Mutational analysis of a nanobody modelled against a DUF5615 protein

The target was a bacterial DUF5615 domain-containing protein, or possibly one domain of it, with the sequence: MLALYLDEDSMDQSLVAALRARGVDVITATEAGMLGRSDSEQLDYATGQGRMLYTFNRGDFYRLHTQYLTEGKSHRGIILAPQQRYSIGEQLRQILDLISVKTIEQMENNVEFIKG

The starting binder was a nanobody (VHH) of 118 residues: QVQLVESGGGLVRPGGSLRLSCAASGSTSGIMEMGWYRQAPGKQRELVARILNVGVTNYADSVKGRFTISRDNAKNAVYLQMNSLKPEDTAVYYCNAVVLGPDIGQYWGQGTQVTVSS

Co-folded model of the target and the binder:
């Protein structure tokens, strides 16, 4: 099963608890000691942990993704979600749907958009 | 808003070739990436190839060496040259664009059928 890293804007305690209750391997920016780190530092941390990065900061992380492709750097995948559009339950459902149908290979060096 | 129209699908024998085209219209100045996905019956939609506006390409492992993505910026079009086609390439092929504006979004075409069969 794909493992997640949630950045400081996406690590809602109710969402984290719900994901863990469903058996999803999740670490947050707080738990990783990554608060205040740059987007690239966080993406590199998540990559080194074998984790996809889940973020509401869609534009900045999409740009970082394209920069990585241009530079030949790799990452383990980024999930781009809209902020404040979905309840915790709907966010949970969409994350679970994505990780149930995507493989590690499909997510490597790729982004997935949560529909918004 | 961006609209994508695919063309070039069809029926071809194994080992044959097809060229898919996708034309983008509307608010195209924000397009950062265009690409092709495919979906076979009963399977999930999967990435086939993508090309960023800076020219970087990526391919699914299953099509490397057989498929080539290219872009004509003047026409806002992307092409997928598919050579050495196999029955497992049979799918509906969808054009995709990632557009950066006030918010980032994806746009999809309606799809074009590719069938590889003897």
């Amino acid at each position: 099963m794909l493992a997640l890293y949630l950045d400081e804007d996406s690590m809602d305690q109710s969402l984290v608890a719900a994901l863990r209750a469903r058996g999803v391997d999740v670490i947050t920016a707080t738990e990783a000691g990554m608060l205040g780190r740059s987007d690239s530092e966080q993406l590199d941390y998540a990559t080194g942990q074998g984790r996809m990065l889940y973020t509401f900061n869609r534009g900045d992380f999409y740009r970082l993704h394209t920069q990585y492709l241009t530079e030949g750097k790799s990452h383990r995948g980024i999930i781009l979600a809209p902020q404040q559009r979905y309840s915790i339950g709907e966010q949970l459902r969409q994350i679970l749907d994505l990780i149930s149908v995507k493989t590690i290979e499909q997510m490597e060096n790729n982004v997935e958009f949560i529909k918004g | 808003q961006v609209q994508l129209v695919e063309s070039g699908g069809g029926l071809v024998r194994p080992g044959g070739s097809l060229r898919l085209s996708c034309a983008a219209s509307g608010s195209t100045s924000g397009i950062m990436e265009m690409g092709w996905y495919r979906q076979a019956p009963g399977k999930q939609r999967e990435l086939v190839a993508r090309i960023l506006n800076v020219g970087v390409t990526n391919y699914a492992d299953s099509v490397k060496g057989r498929f080539t993505i290219s872009r004509d910026n003047a026409k806002n079009a992307v092409y997928l040259q598919m050579n050495s086609l196999k029955p497992e390439d049979t799918a509906v092929y969808y054009c995709n664009a990632v557009v950066l504006g006030p918010d980032i979004g994806q746009y999809w075409g309606q799809g074009t059928q590719v069938t590889v069969s003897s």

Residues were numbered sequentially along each chain rather than by an antibody scheme. The target site comprised a helical stretch from Arg58 to Thr70, further helical residues including Val101 and Glu105, the loop residues Lys102 and Asn109, and the strand residues Leu80, Asn110 and Phe113. At the outset, the binder's CDR1 met target Tyr62, its CDR2 lay against target Thr66, Leu69 and Thr70, and its CDR3 reached target Arg58, Tyr62 and Phe113. All structures and outcomes were computed, and none was tested experimentally. Each step mutated the baseline, the best design up to that point, and was compared with it.

For V98I, in CDR3, predicted binding to the target was higher, and the variant became the baseline. Ile98 packed against the target's Tyr62 and Phe113, as valine had. Isoleucine keeps valine's β-branch and adds one carbon, which may have filled the space beside these rings more completely.

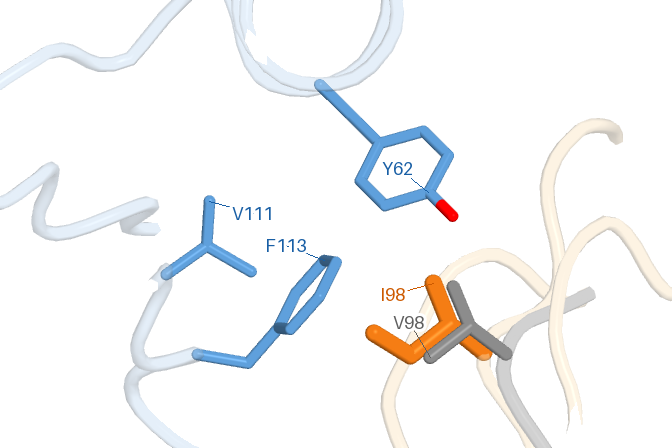
The binder's V98I mutation, with the old side chain in gray, the new one in orange and target Tyr62, Val111 and Phe113 in blue. Each close-up shows one of several predicted models, with close polar atoms joined by dashes; the text follows the consensus of the predictions, so the two can differ.

In the I104V variant, the binder's modelled hold on the target was weaker, so the baseline stood. In CDR3, Ile104 had rested on target Arg58, and valine touched both Arg58 and Phe113. The binder's Asp103 gained a salt bridge to target Arg58, but its Arg50 lost a hydrogen bond to the backbone of target Asn109. The cost may therefore have arisen away from the mutated site.

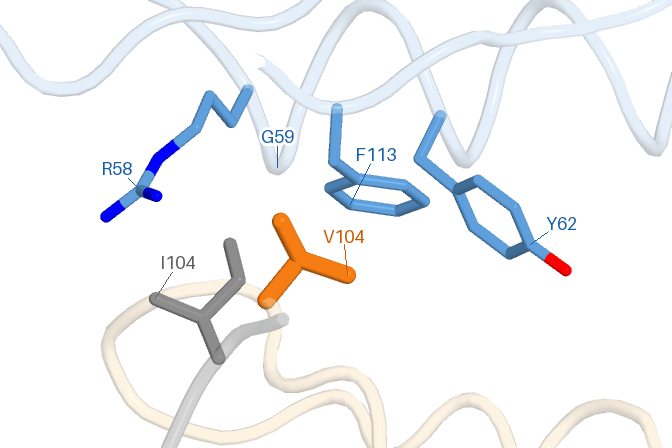
I104V beside target Arg58, Gly59, Tyr62 and Phe113.

Predicted binding with G101R worsened, and the mutation was set aside. Neither glycine nor arginine at this CDR3 position had a lasting contact with the target. Nearby, the binder's Leu100 left target Tyr62 while Ile104 gained it, and Asp103 paired with target Arg58. This exchange suggested a shifted loop but did not explain the decline.

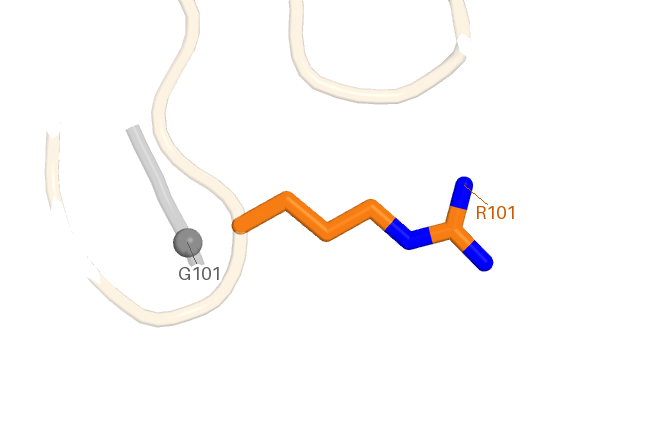
G101R, with no target residue near enough to be drawn.

Computed affinity after I104Y was reduced, leaving the baseline in place. Whereas isoleucine had touched only target Arg58, tyrosine also reached Leu80, Pro82 and Phe113 and hydrogen-bonded to the Leu80 backbone. The binder's Gln106 gained a hydrogen bond to target Glu112, but Leu100 lost its packing on target Arg63. The large ring may have won its contacts by drawing CDR3 away from the helix.

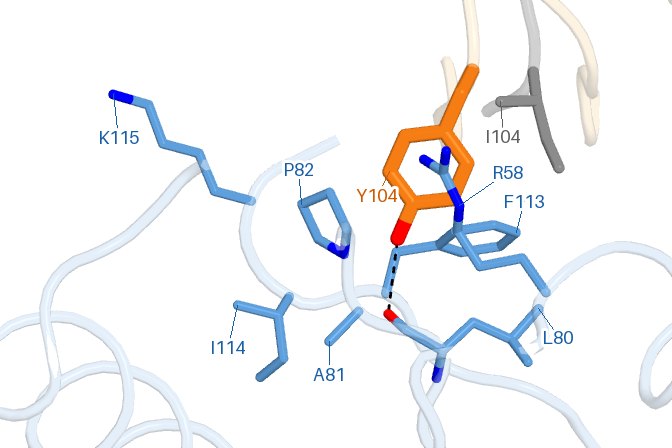
I104Y among target residues including Arg58, Leu80, Pro82 and Phe113.

Given R50H, L100W, G105K and Q106L together, the model expected greatly diminished binding, and the set was discarded. In the baseline, Arg50 of CDR2 had hydrogen-bonded to target Asn110 and the Asn109 backbone. In CDR3, Leu100 had packed on target Tyr62 and Arg63, Gln106 had rested on Phe113, and Gly105 had grazed it. The variant could not be placed reliably on the target. Histidine's shorter reach and tryptophan's bulk were plausible causes, but neither was isolated.

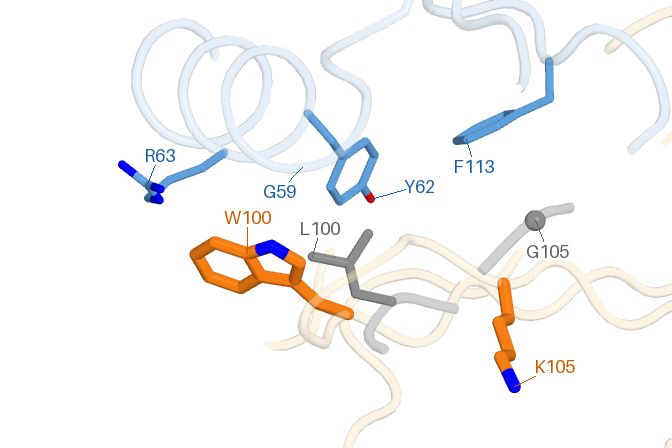
L100W and G105K, with target Gly59, Tyr62, Arg63 and Phe113.

For I98L, predicted binding was far lower, and Ile98 was kept. Its packing on target Tyr62 and Phe113 gave way to a complex with no dependable arrangement. Leucine has the same volume but branches one carbon further out, so the position appeared to prefer the β-branched shape shared by valine and isoleucine.

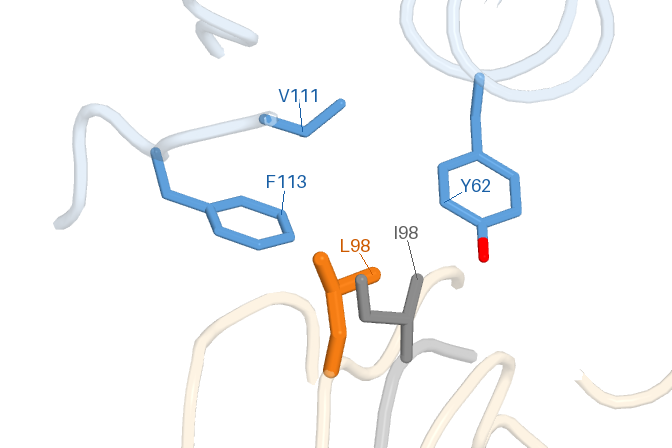
I98L near target Tyr62, Val111 and Phe113.

In the variant combining M32N, N58S, G101R and I104V, the predicted hold was stronger, and all four mutations entered the baseline. In CDR1, Met32 had only packed on target Tyr62, whereas asparagine both packed and hydrogen-bonded, as suits an aromatic ring bearing a hydroxyl. In CDR2, Ser58 brushed target Leu69 where asparagine had made no stable contact. Arg101 remained free, and Val104 moved from the isoleucine's place on target Arg58 to Gly59, Tyr62 and Phe113. The binder's Val56 also gained target Leu69, and its framework Arg45 made a backbone hydrogen bond to target Lys102. No single mutation could be credited, but G101R and I104V had each been unfavorable alone, so their effects seemed to depend on context.

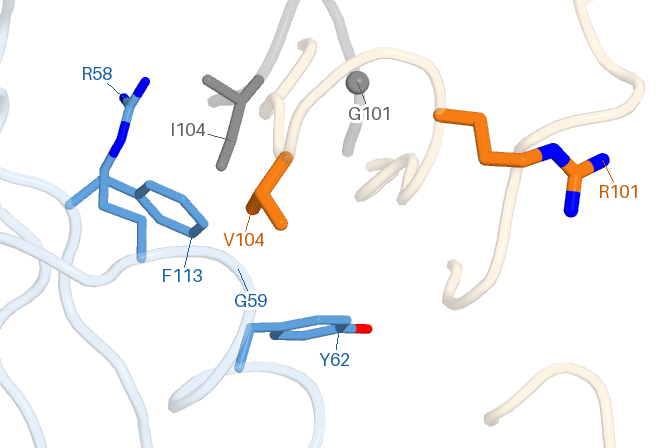
I104V and G101R, with target Arg58, Gly59, Tyr62 and Phe113.

Modelled binding with N32V, S58G, D103E and V104F worsened sharply, and the baseline was retained. Val32 lost both of asparagine's interactions with target Tyr62, Gly58 lost the light touch on target Leu69, and Glu103 was as unengaged as the aspartate had been. Phe104 added target Arg58 to valine's contacts. The binder's Glu33 gained packing on Tyr62, while Val56 left target Thr70. The lost hydrogen bond and the bulky ring were both possible causes.

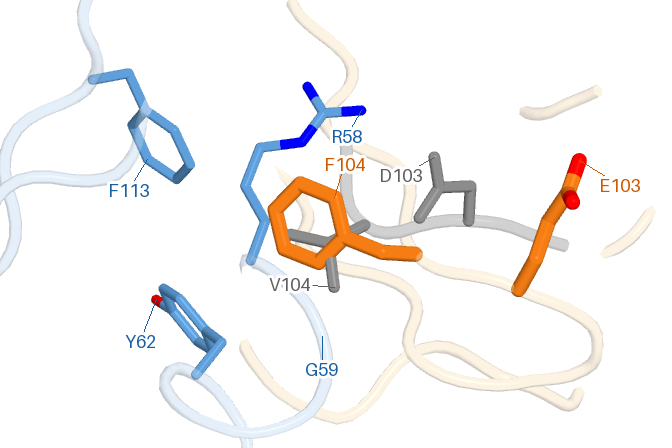
V104F and D103E, with target Arg58, Gly59, Tyr62 and Phe113.

Predicted affinity after P102D was improved, and the mutation was carried forward. Proline at this CDR3 position had no regular target contact, and aspartate only skimmed target Arg63, but the neighboring Arg101 gained a backbone hydrogen bond to that residue. Removing proline's constraint may have let the loop settle, and a negative charge would also suit the nearby target arginine.

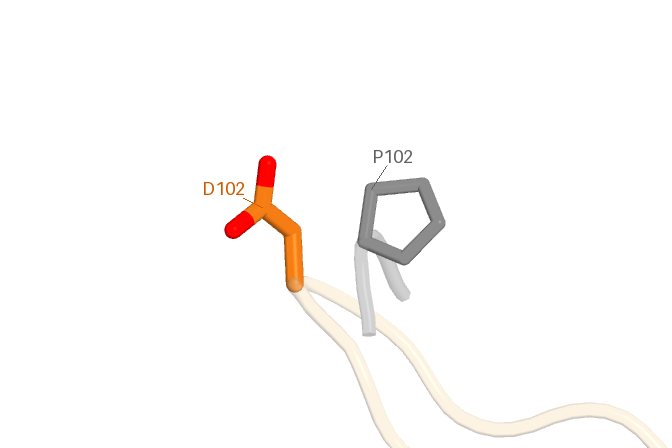
P102D, with no target residue close enough to appear.

Given G105S, the model expected essentially unaltered binding, and Gly105 stayed. Neither residue maintained contact with the target, consistent with a CDR3 position that had room for a small side chain but gained nothing from it.

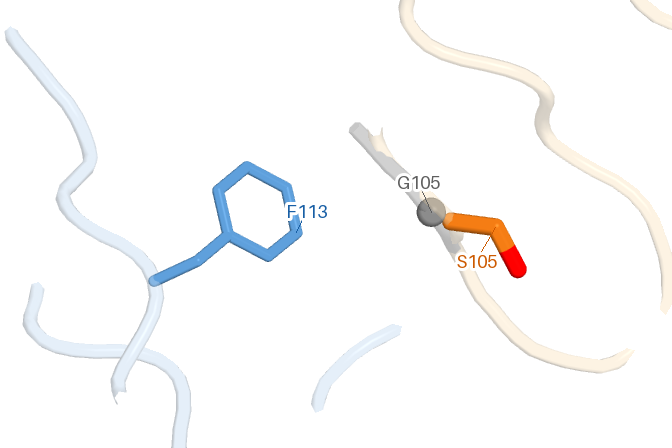
G105S and target Phe113.

For L100T, computed binding was lower, so leucine remained. Leu100 had spanned target Tyr62 and Arg63, whereas threonine kept only Tyr62, and the backbone bond from the binder's Arg101 to Arg63 disappeared. Leucine's longer hydrocarbon chain probably lay along the arginine's aliphatic stem and steadied the loop.

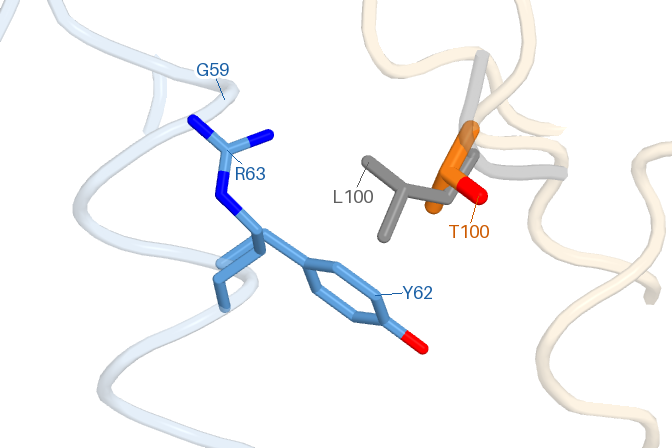
L100T beside target Gly59, Tyr62 and Arg63.

In the L52E variant, the predicted hold was far weaker, and the mutation was dropped. Leu52 of CDR2 had packed on target Thr66 and Leu69, but with glutamate no trustworthy complex emerged. Burying a carboxylate against this largely nonpolar patch would probably cost hydration without supplying a compensating charge.

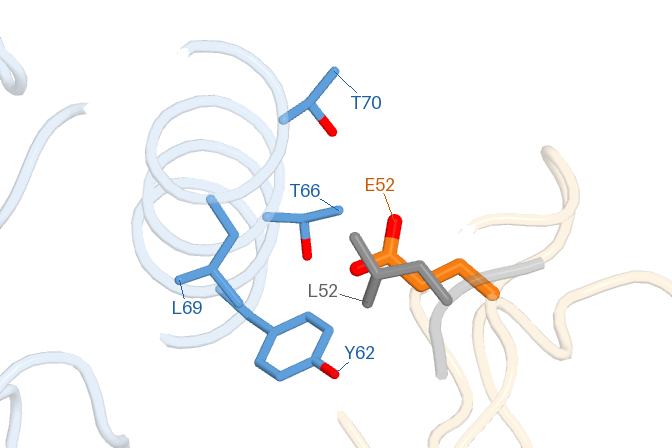
L52E facing target Tyr62, Thr66, Leu69 and Thr70.

Predicted binding with I98L, L100Y, G105P and Q106R worsened greatly, and none was adopted. Leu98 still packed on target Tyr62 and Phe113. Tyr100 packed on target Gly59, Tyr62 and Phe113, hydrogen-bonded to Arg63 in place of leucine's packing, and made a backbone bond to Arg58. Pro105, unlike glycine, reached target Phe113, while Arg106 exchanged that ring for a hydrogen bond to the target's Val111 backbone. The binder's Asp103 also paired with target Arg85. However, Asn32 lost its bond to target Tyr62, Arg45 its bond to Lys102, and Arg50 its packing on Leu69. The new CDR3 contacts seemed to have come at the expense of the wider interface.

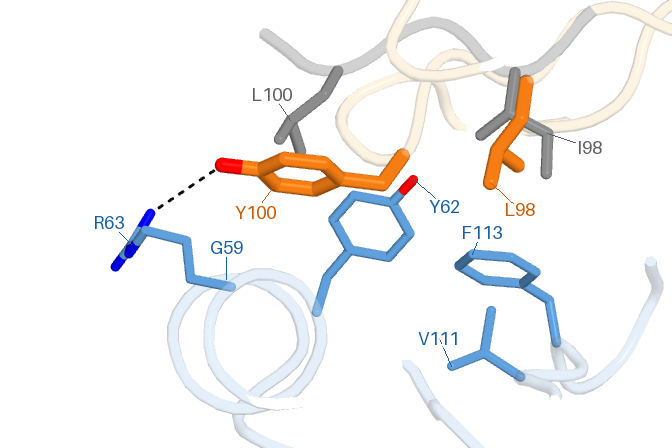
L100Y and I98L, with the old binder laid onto the new pose, near target Gly59, Tyr62, Arg63, Val111 and Phe113.

Computed affinity after V54Q was about unchanged, and the baseline stood. Valine at this CDR2 position had grazed target Thr70, and glutamine hydrogen-bonded to it. A bond at the edge of an interface competes with water, which may explain why it brought no clear gain.

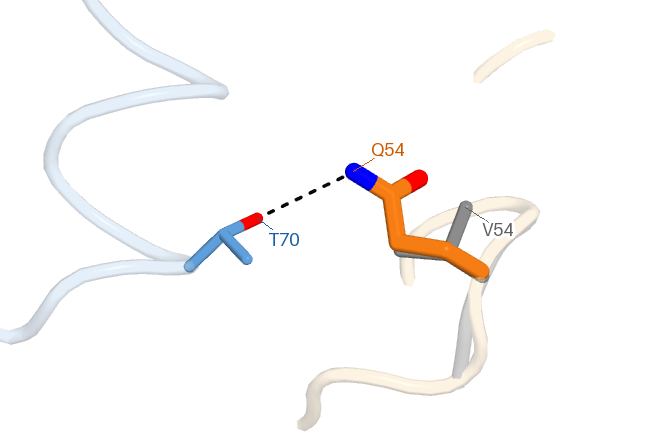
V54Q next to target Thr70.

Given E33A, the model expected much diminished binding, and Glu33 was preserved. This CDR1 glutamate had hydrogen-bonded to target Tyr62, which alanine scarcely reached. The binder's Arg45 and Arg50 also lost their contacts with target Lys102 and Leu69, respectively. A carboxylate is a good acceptor for a tyrosine hydroxyl, and this bond may have helped orient the whole binder.

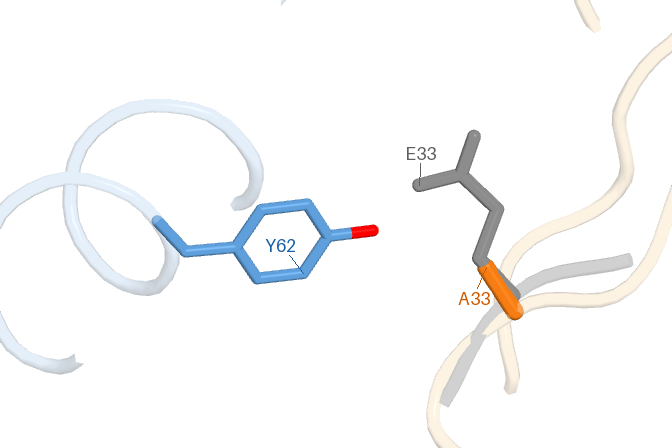
E33A beside target Tyr62.

For L52E, L100D, D103Y and G105I together, predicted binding was far lower, and the set was rejected. In the baseline, Leu52 had packed on target Thr66 and Leu69, Leu100 had packed on Tyr62 and Arg63, Asp103 had formed a salt bridge with Arg58, and Gly105 had been free. The variant's placement was too uncertain to assign contacts. L52E alone had done the same, so little could be inferred about the other mutations.

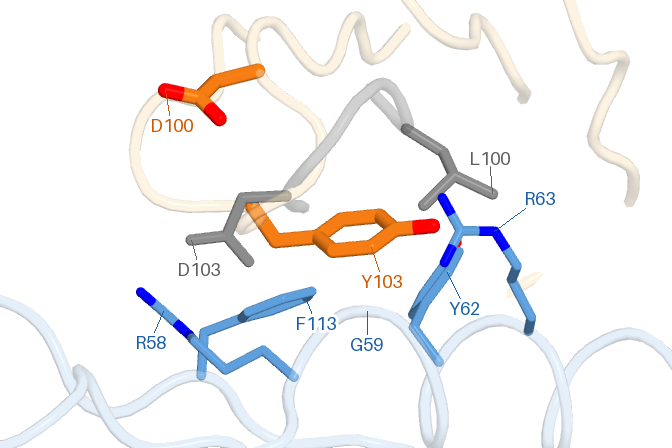
D103Y and L100D, with target Arg58, Gly59, Tyr62, Arg63 and Phe113.

In the variant carrying L52Y, V54A, L100Q and R101N, the modelled hold was much weaker, and the baseline was kept. Tyr52 retained target Leu69 but lost Thr66, and Ala54 grazed target Thr70 as valine had. Gln100 preserved leucine's packing and added a hydrogen bond to the target's Gly59 backbone, while Asn101 merely brushed Arg63, without the earlier backbone bond. The binder's Arg45, Arg50 and Val56 lost target Lys102, Leu69 and Thr70, respectively. A ring at position 52 may have unseated CDR2, although this was not tested separately.

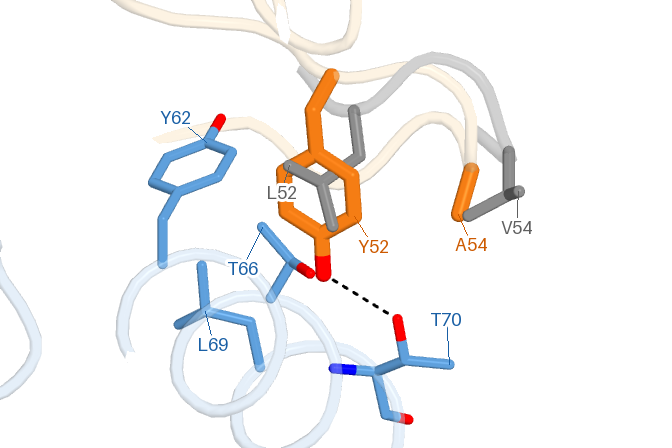
L52Y and V54A, with target Tyr62, Thr66, Leu69 and Thr70.

Predicted binding with V56L worsened, and valine was retained. Val56 of CDR2 had covered target Leu69 and Thr70, but leucine kept only Leu69. The binder's Arg45 and Arg50 again lost target Lys102 and Leu69, suggesting that the longer side chain nudged the binder out of position.

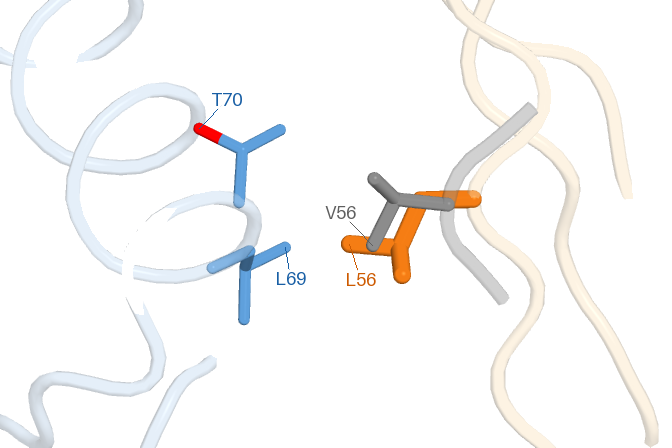
V56L against target Leu69 and Thr70.

The best design overall was the baseline established by P102D, which carried M32N, N58S, V98I, G101R, P102D and I104V. It was predicted to bind far better than the starting nanobody, although its interface was modelled with only moderate confidence. Its sequence was: QVQLVESGGGLVRPGGSLRLSCAASGSTSGINEMGWYRQAPGKQRELVARILNVGVTSYADSVKGRFTISRDNAKNAVYLQMNSLKPEDTAVYYCNAIVLRDDVGQYWGQGTQVTVSS

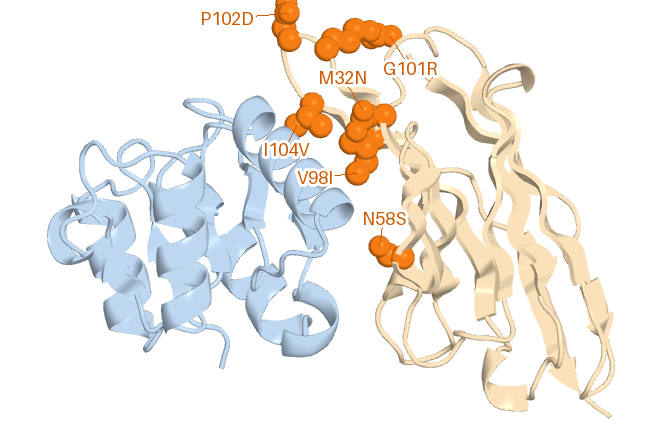
The final complex, with the target in pale blue, the binder in pale orange and the side chains that differ from the start as orange spheres.

Taken together, the predictions favored a binder built around the target's Tyr62, with hydrogen bonds from Asn32 and Glu33 and aliphatic packing from positions 98, 100 and 104. They favored β-branched isoleucine at 98 against target Tyr62 and Phe113, leucine at 100 across Tyr62 and Arg63, and a compact aliphatic residue at 104, with valine preferred only alongside other mutations. The target's Thr66, Leu69 and Thr70 were best matched by the binder's nonpolar Leu52 and Val56. Around this core, Asp102 was preferred to proline, Asp103 paired with target Arg58, and Arg50 bonded to target Asn109 and Asn110. Binder positions 54 and 105 tolerated the single changes tried, while the proximity of framework Asp61 to the like-charged target Glu105 remained unexamined. The predictions disfavored a negative charge at 52, leucine at 56 or 98, shortened side chains at 33 or 100, an aromatic ring at 104, and new CDR3 contacts gained at the cost of established ones.